# A nanobody against a HAD-family hydrolase, from I53R to T28D/F29S/D30E

The target is a Cof-type HAD-IIB family hydrolase from Bacteroidota, possibly a single domain of it. It belongs to a large superfamily that includes many phosphatases.

Target sequence: MIKAIFFDVDGTLLSFRTHRVPDSAVEALQRAREKGVKLFIASGRRKADIDQAHLPDVFDGYVTLNGSRCFLSDGTVVFERFIDREDIETLVAWQQTSQAFPCALVTQEKLHLNFTDENVALLGRQLNLEMPPADDLQEWIAVARSGVSQMLWFISPQQQAEVMAHFSHCRMVRWSPLFGDVIPESAGKDVGIARMVNYLGIRMEDTMAFGDGGNDIAMLHAVGTGVAMGNAAPEVRRAADFVTTPVDEDGIALAFEHFDLL

The site is a patch of loops framed by helices. At its middle runs the target loop Ala240, Asp241, Phe242, Val243. Arg237 to Ala239 lead into it from a helix, Leu220 to Gly224 lie on one side, and Leu254 and His258 offer a helical face. The patch therefore mixes a negative charge, exposed backbone and greasy surface.

The binder is a nanobody, which reaches its target through three loops, CDR1, CDR2 and CDR3. Its residues are numbered sequentially along the chain.

Starting binder sequence: QVQLVESGGGLVQAGGSLRLSCAASGITFDINDMAWYRQDPGKQRALVARITIRGRAKYDDSVKGRFTISRDNAKNTVHLQMNSLKPEDTAVYYCNAFLAFERRHYWGQGTQVTVSS

Structure prediction before any mutation:
């Protein structure tokens, strides 16, 4: 029996086309909650950005920053990790060379960019978010050194292996060709979910998750029932137990009906 | 066009084994659950076993411990290993695949399994 369900936001609950949660998904979430199912967000976004999506008020907790910060709706922090100082210093040195790339540091207040380009602007449009102006480099360095749990590195998939080879204790998870999310090696959506369900006394085999991006693959493998959205890439779909229809074609509701959660 | 083709049925003595195979062709969208059903004369098809994309299986209670379902997603095939066969396992066995994009189940033509005492 499914006791807890975890949802990615972008491309899973929210349409990239409409920037809204489909009405069929809202109704499905409400009906599953009425049956006593616990509902959770599992996102690369920070909580403030999740709140801008105006999601229905049905969620019991949040696995945020790709699992680097996990908390319950009452504010209880279940798990948090920061990127290692060694990797921060490697990054700071790197970003002072001619090989610098756009990098956003995620803080409670905002994203801090070292500089912007057309790919940064495109991501803002894709997510319906206003991207901040760049900090001056010394301010950006100070923020990096203050401690961060996630960064966005605007490097291509082809650059990823070479760049990441210079860093020891962080890893990149990717759902976009424009950038990757960088998190502590000891973090991840799968890790955050495991910490959350362990805290709640729920077995992993009694969990379900919905995702569409490369940063969801580990989550889909880890949960009892992994569901990939129809808009997901092939490698994401292969990680799932069930491939539902796209977000814009009632994919969450179809999966809920299939698994008798309505 | 999506087509399911079963093979491996036949006549076998009680206590024996058979392995059913089903290959799907004409696939445009992901195949979700694959399953084996069986049909006794004059009755509706009944689920025997089903298996998810990544290999999680469920079985009817009457076949647990005797039957094993497996799938090969690279080949779009599903198999049913039937051991310790009993006369009451005699039926036409049908392969089934569910495609969520079409909201449609596809069925094979069926393969006869006959278990003699």
């Amino acid at each position: 029996m499914i006791k807890a369900i975890f949802f990615d936001v972008d491309g899973t609950l929210l349409s990239f086309r409409t920037h809204r949660v489909p009405d069929s998904a809202v109704e499905a979430l409400q009906r599953a909650r009425e049956k006593g199912v616990k509902l959770f967000i599992a996102s690369g976004r920070r909580k403030a950005d999740i709140d801008q999506a105006h999601l229905p008020d049905v969620f019991d907790g949040y696995v945020t920053l790709n699992g680097s910060r996990c908390f319950l709706s009452d504010g209880t922090v279940v798990f948090e990790r920061f990127i290692d100082r060694e990797d921060i210093e490697t990054l700071v040195a790197w970003q002072q060379t001619s090989q610098a790339f756009p990098c956003a540091l995620v803080t409670q207040e905002k994203l801090h960019l070292n500089f912007t380009d057309e790919n940064v602007a495109l991501l803002g449009r894709q997510l319906n978010l206003e991207m901040p102006p760049a900090d001056d480099l010394q301010e950006w360095i100070a923020v990096a050194r203050s401690g961060v749990s996630q960064m966005l590195w605007f490097i291509s998939p082809q650059q990823q292996a070479e760049v990441m080879a210079h860093f020891s204790h962080c890893r990149m998870v990717r759902w976009s060709p424009l950038f990757g999310d960088v998190i502590p090696e000891s973090a991840g959506k799968d890790v955050g979910i495991a910490r959350m369900v362990n805290y709640l006394g729920i077995r992993m085999e009694d969990t379900m998750a919905f995702g569409d991006g490369g940063n969801d693959i580990a989550m889909l493998h880890a949960v009892g029932t992994g569901v990939a959205m129809g808009n997901a890439a092939p490698e994401v779909r292969r990680a799932a137990d069930f491939v539902t229809t796209p977000v814009d074609e009632d994919g969450i509701a179809l999966a809920f009906e299939h698994f008798d959660l309505l | 066009q999506v087509q399911l083709v079963e093979s491996g049925g036949g006549l076998v003595q009680a206590g024996g084994s058979l392995r059913l195979s089903c290959a799907a062709s004409g696939i445009t969208f992901d195949i979700n659950d694959m399953a084996w059903y069986r049909q006794d004369p004059g009755k509706q098809r009944a689920l025997v076993a089903r298996i998810t994309i990544r290999g999680r299986a469920k079985y009817d209670d009457s076949v647990k411990g005797r039957f094993t379902i497996s799938r090969d997603n690279a080949k779009n095939t599903v198999h049913l290993q039937m051991n310790s066969l009993k006369p009451e396992d005699t039926a036409v066995y049908y392969c089934n695949a569910f495609l969520a994009f079409e909201r449609r189940h596809y069925w094979g033509q069926g393969t006869q399994v006959t278990v003699s005492s």

All structures and binding outcomes here are computed; nothing has been measured. Each mutant is built on the reference, meaning the best design so far, and the starting binder is the first reference.

## I53R

Does I53R, in CDR2, leave binding unchanged?

Result: No, predicted binding goes up, and the mutant becomes the reference. Ile53 lies against the target's Asp241, Phe242 and Val243, and its backbone hydrogen-bonds with that of Asp241. Arg53 keeps the packing, and its side chain hydrogen-bonds to the backbone of Arg237. A likely reason is that arginine adds a polar end to a chain still long enough to cover the loop. The gain comes even though binder Thr52 loosens its hold on Asp241.

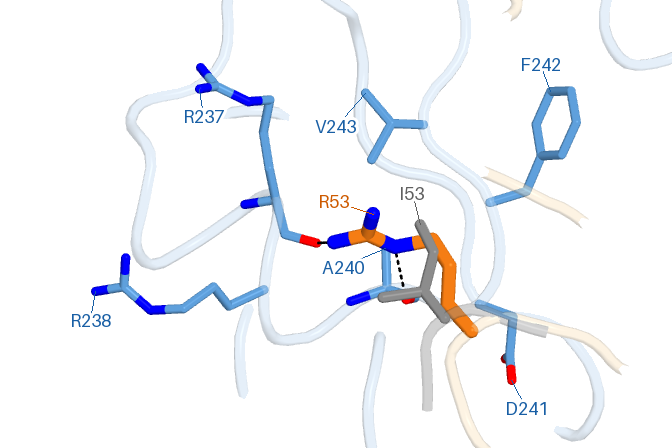
Close-up of I53R, with the old side chain in gray, the new one in orange and target residues Arg237, Arg238, Ala240, Asp241, Phe242 and Val243 in blue. Throughout, dashed lines are the polar contacts of just the one model drawn; only those that persist from model to model count as bonds in the text.

## R53L/F101L

Tell me whether the R53L/F101L mutant, changed in CDR2 and CDR3, gains or loses affinity for the target.

Result: It loses affinity by a large margin in the prediction, so the reference stays. The model finds no dependable placement for this binder. In the reference, Arg53 bonds to the backbone of Arg237 and covers Asp241 to Val243, while Phe101 rests on the target's Gly230 and Pro246. Leucine cannot make arginine's side-chain hydrogen bond, which may contribute, but the two changes are not separated.

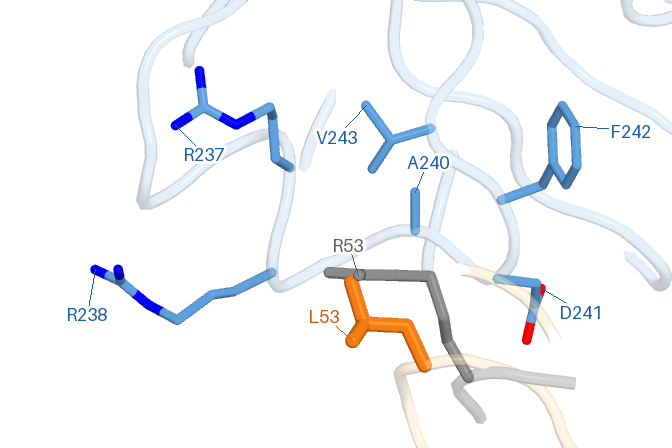
Close-up of R53L, with target residues Arg237, Arg238, Ala240, Asp241, Phe242 and Val243.

## T52S/R54I

Weaker or stronger: the binder with T52S/R54I, two changes in CDR2?

Result: Stronger, by prediction, and it is the new reference. Thr52 has only a loose touch on Asp241, whereas Ser52 hydrogen-bonds to it and packs there. Arg54 gives up a salt bridge with Asp241 and a bond to the backbone of His221; Ile54 settles on Ala240 and Asp241 instead. The lost charge may be affordable because binder Arg56 also pairs with Asp241. The two changes share the credit.

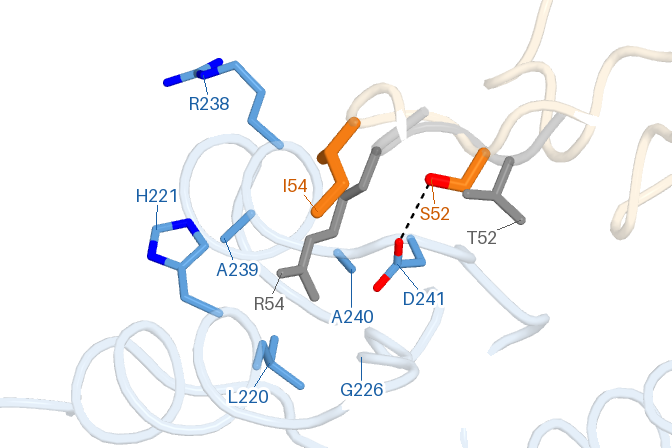
Close-up of T52S and R54I, with target residues Leu220, His221, Gly226, Arg238, Ala239, Ala240 and Asp241.

## D33S

Does D33S, a lone change in CDR1, leave binding unchanged?

Result: No, predicted binding goes down, and the reference stays. Both Asp33 and Ser33 hydrogen-bond to the target's His258, so the contact list alone does not explain the loss. One inference is charge: aspartate is negative and can favor a histidine that carries some positive charge, while serine is neutral. Binder Arg56 also shifts, trading some contacts for others.

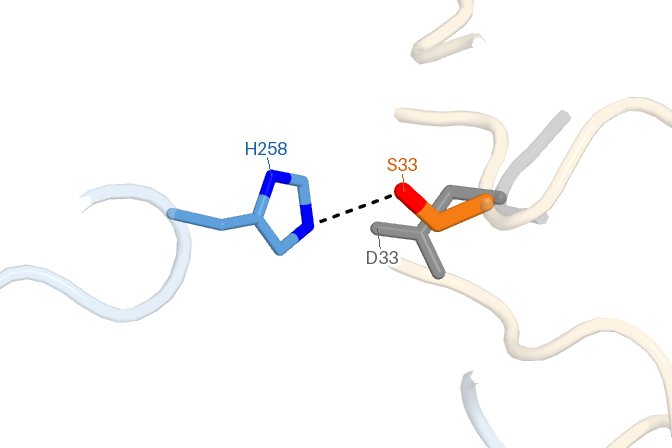
Close-up of D33S, with target residue His258.

## I54M/R103P

Tell me whether the I54M/R103P mutant, changed in CDR2 and CDR3, gains or loses affinity for the target.

Result: It loses affinity, the model predicts, and is set aside. Ile54 sits firmly on Ala240 and Asp241; Met54 makes only glancing contact around them. Arg103 bonds to the backbone of Glu249 and packs on Leu254, and Pro103 keeps only the packing, as expected of a side chain with no hydrogen-bonding group. Binder Arg53 also loses much of its hold on the central loop. Which change costs more is unknown.

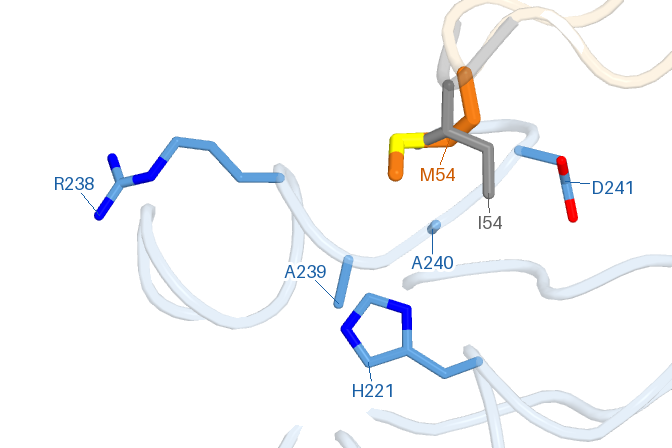
Close-up of I54M, with target residues His221, Arg238, Ala239, Ala240 and Asp241.

## S52G/I54V/F98L

Weaker or stronger: the binder with S52G/I54V/F98L, spanning CDR2 and CDR3?

Result: Weaker, and far so in the prediction; the reference stays. No trustworthy pose emerges. At stake are the hydrogen bond from Ser52 to Asp241, the packing of Ile54 on Ala240 and Asp241, and Phe98, which lies against Phe242, Leu254 and His258. Every change trims a side chain, and glycine has none to bond with, so lost contact is a reasonable inference for the group as a whole.

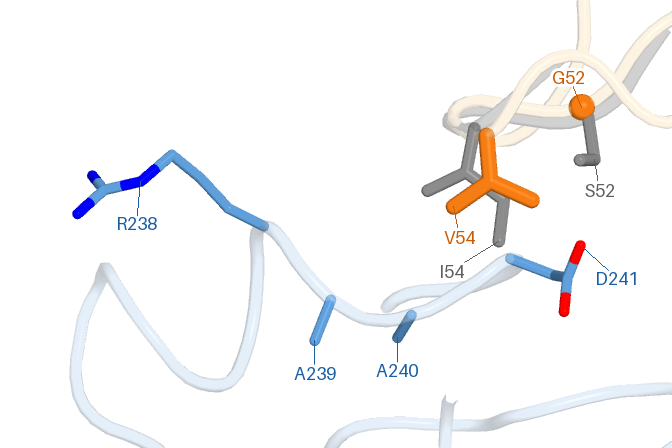
Close-up of S52G and I54V, the variant laid onto the earlier design's pose, with target residues Arg238, Ala239, Ala240 and Asp241.

## I54V/F101V

Does I54V/F101V, one change in CDR2 and one in CDR3, leave binding unchanged?

Result: No, predicted binding goes down sharply, and the reference holds. The model cannot place this binder with confidence. Ile54 packs on Ala240 and Asp241, while Phe101 merely brushes Thr245 in this reference. Valine is smaller than either residue it replaces, so thinner packing may matter, though so steep a fall is more than these contacts explain.

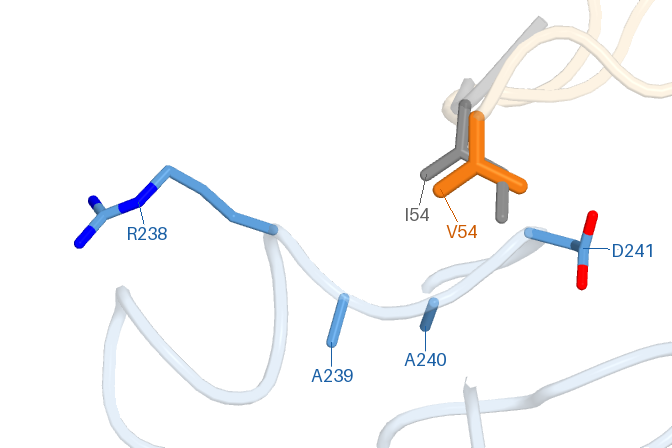
Close-up of I54V, with target residues Arg238, Ala239, Ala240 and Asp241.

## F98H/R103K

Tell me whether the F98H/R103K mutant, with both changes in CDR3, gains or loses affinity for the target.

Result: It loses affinity in the prediction, so the reference is kept. The binder now sits differently on the target. Phe98 leaves its place on Phe242, Leu254 and His258, and His98 just grazes Ile217 and His221. Arg103 gives up Glu249 and Leu254, and Lys103 packs on Glu235. Histidine is more polar than phenylalanine and may suit the greasy spot less well, but the shifted pose blurs any assignment of blame.

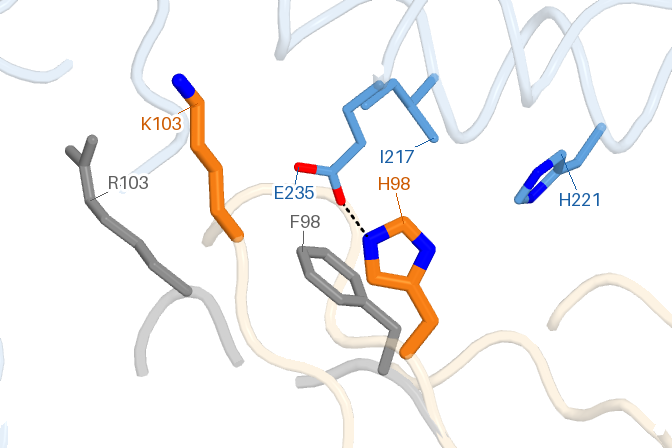
Close-up of F98H and R103K, the old binder laid onto the new pose, with target residues Ile217, His221 and Glu235.

## N32D/R53I/F101R

Weaker or stronger: the binder with N32D/R53I/F101R, one change in each CDR?

Result: Weaker by a wide margin, according to the model, and not carried forward. No reliable pose is found. Asn32 packs on Phe242 and bonds to the backbone of Val243, Arg53 bonds to the backbone of Arg237, and Phe101 lightly touches Thr245. Ile53 removes a side-chain hydrogen bond, yet the starting binder had isoleucine there and was still placed. The collapse probably needs more than that one change.

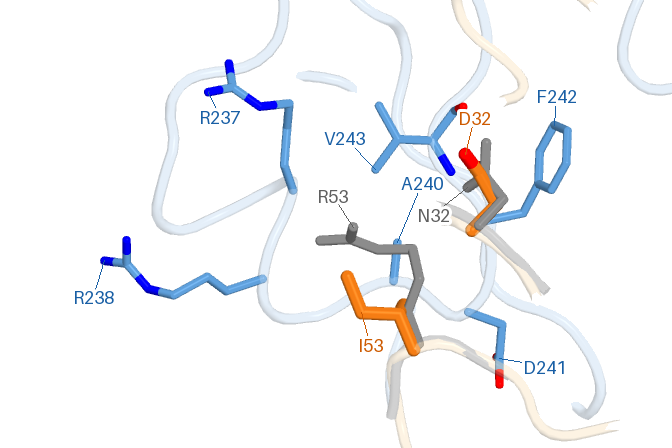
Close-up of N32D and R53I, the variant laid onto the earlier design's pose, with target residues Arg237, Arg238, Ala240, Asp241, Phe242 and Val243.

## R53Y/F101L

Does R53Y/F101L, in CDR2 and CDR3, leave binding unchanged?

Result: No, predicted binding drops a long way, and the reference stays. Again the model offers no firm placement. Arg53 joins the backbone of Arg237 and covers Asp241, Phe242 and Val243. Tyrosine can pack and hydrogen-bond too, but it is rigid and uncharged, and may not replace a flexible arginine. F101L comes along with it, so neither change can be judged alone.

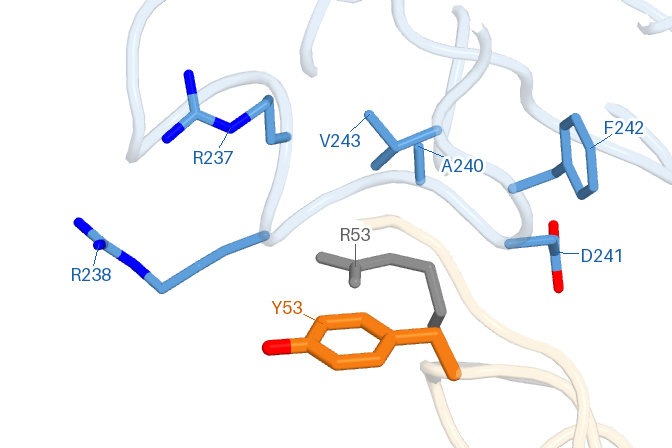
Close-up of R53Y, the variant laid onto the earlier design's pose, with target residues Arg237, Arg238, Ala240, Asp241, Phe242 and Val243.

## N32S/R56E/F98D

Tell me whether the N32S/R56E/F98D mutant, changed in all three CDRs, gains or loses affinity for the target.

Result: It loses affinity heavily in the prediction and is dropped. The pose is not dependable. Arg56 forms a salt bridge with Asp241 and bonds to the backbone of His221, Val223 and Gly224. Glu56 would bring a negative charge toward a negative aspartate, a plausible source of repulsion. Asp98 likewise puts charge where Phe98 meets greasy surface, and the shares of the three changes remain unresolved.

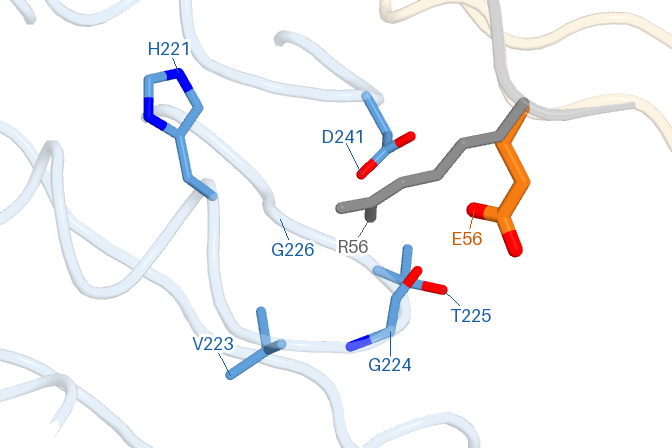
Close-up of R56E, the variant laid onto the earlier design's pose, with target residues His221, Val223, Gly224, Thr225, Gly226 and Asp241.

## S52P/R103K

Weaker or stronger: the binder with S52P/R103K, in CDR2 and CDR3?

Result: Weaker, with a large predicted fall, and the reference remains. The model gives no secure pose. Ser52 hydrogen-bonds to Asp241, which a proline side chain cannot do. Arg103 reaches the backbone of Glu249 and packs on Leu254; lysine keeps the positive charge but has a different, smaller end group. The loss of the serine bond may weigh in, but the pair is untested separately.

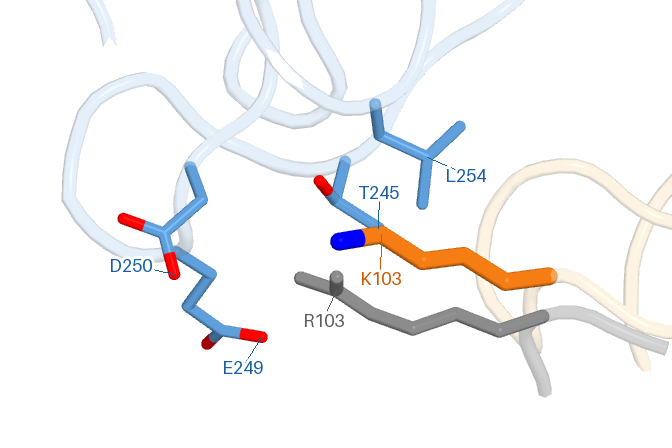
Close-up of R103K, the variant laid onto the earlier design's pose, with target residues Thr245, Glu249, Asp250 and Leu254.

## A57P/L99V

Does A57P/L99V, one change in CDR2 and one in CDR3, leave binding unchanged?

Result: No, predicted binding goes up, and this mutant becomes the reference. Neither position has a lasting contact with the target, before or after, so the contacts do not explain the gain. Proline restricts the backbone, and a steadier CDR2 is one possibility, but no more than that. The credit belongs to the pair.

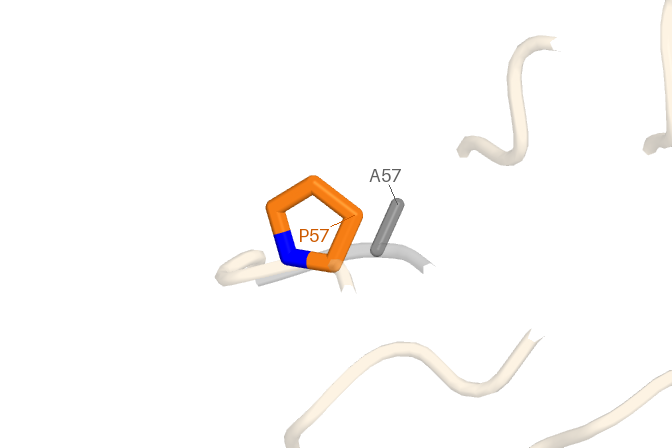
Close-up of A57P, with no target residue close enough to be drawn.

## S52N/I54V

Tell me whether the S52N/I54V mutant, with both changes in CDR2, gains or loses affinity for the target.

Result: It loses affinity, and the predicted loss is large; the reference stays. No convincing pose appears. Ser52 bonds to and packs on Asp241, and Ile54 covers Ala239, Ala240 and Asp241. Asparagine is polar like serine but bulkier, and valine is smaller than isoleucine, so a poorer fit is a fair inference. Neither change is isolated.

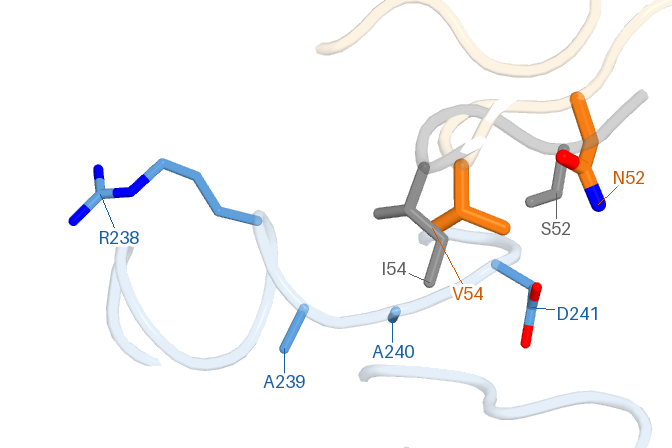
Close-up of S52N and I54V, with target residues Arg238, Ala239, Ala240 and Asp241.

## T28D/F29S/D30E

Weaker or stronger: the binder with T28D/F29S/D30E, three neighboring changes in CDR1?

Result: Stronger, the model predicts, and the mutant is carried forward as the reference. None of the three positions holds a steady contact with the target, either before or after. Elsewhere, binder Ala100 now packs on Phe242 and Phe101 on Thr245. Those additions may accompany a small resettling of CDR3, but how the CDR1 changes would cause it is not clear.

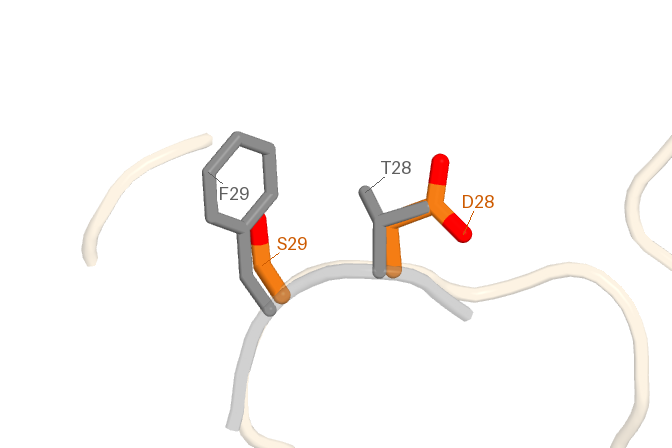
Close-up of T28D and F29S, with no target residue close enough to be drawn.

## The final design and what this target wants

The last reference is the overall best, and it is predicted to bind far better than the starting binder. It carries T28D, F29S, D30E, T52S, I53R, R54I, A57P and L99V.

Final binder sequence: QVQLVESGGGLVQAGGSLRLSCAASGIDSEINDMAWYRQDPGKQRALVARISRIGRPKYDDSVKGRFTISRDNAKNTVHLQMNSLKPEDTAVYYCNAFVAFERRHYWGQGTQVTVSS

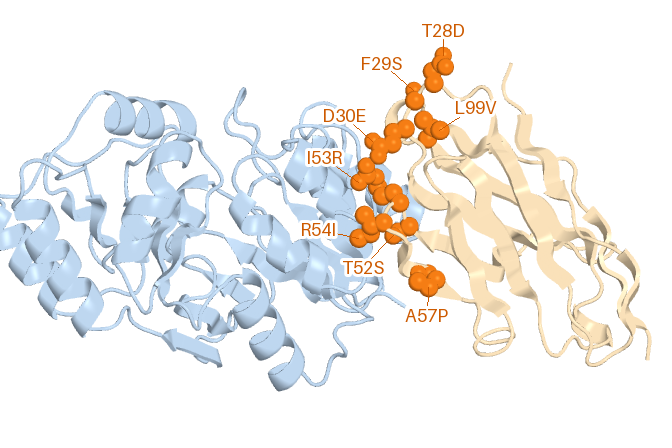
The whole final complex, with the target in pale blue, the binder in pale orange and the side chains that differ from the start as orange spheres.

The predictions favor a CDR2 that grips the loop from Ala240 to Val243. Position 53 wants a long arginine, which beats isoleucine in a direct comparison; leucine and tyrosine appear only in failing combinations. Position 52 suits a small hydroxyl side chain facing Asp241, with glycine, proline and asparagine all found in losing mutants. Position 54 seems to want isoleucine's bulk, since valine and methionine accompany losses, though never alone. Position 56 wants a positive charge opposite Asp241, and a negative one there looks risky.

In CDR1, Asp33 beside His258 is worth keeping, as its lone swap to serine shows. Asn32 touches Phe242 and Val243 and is best left alone, on less certain evidence. In CDR3, the predictions favor aromatic Phe98 against Phe242, Leu254 and His258, and Arg103 near Glu249 and Leu254. Replacements at both, and at Phe101, occur only in losing combinations, so their separate costs stay open. Finally, positions without target contact can still matter: both mutants changed only at such places are predicted to improve binding, for reasons the contacts do not reveal.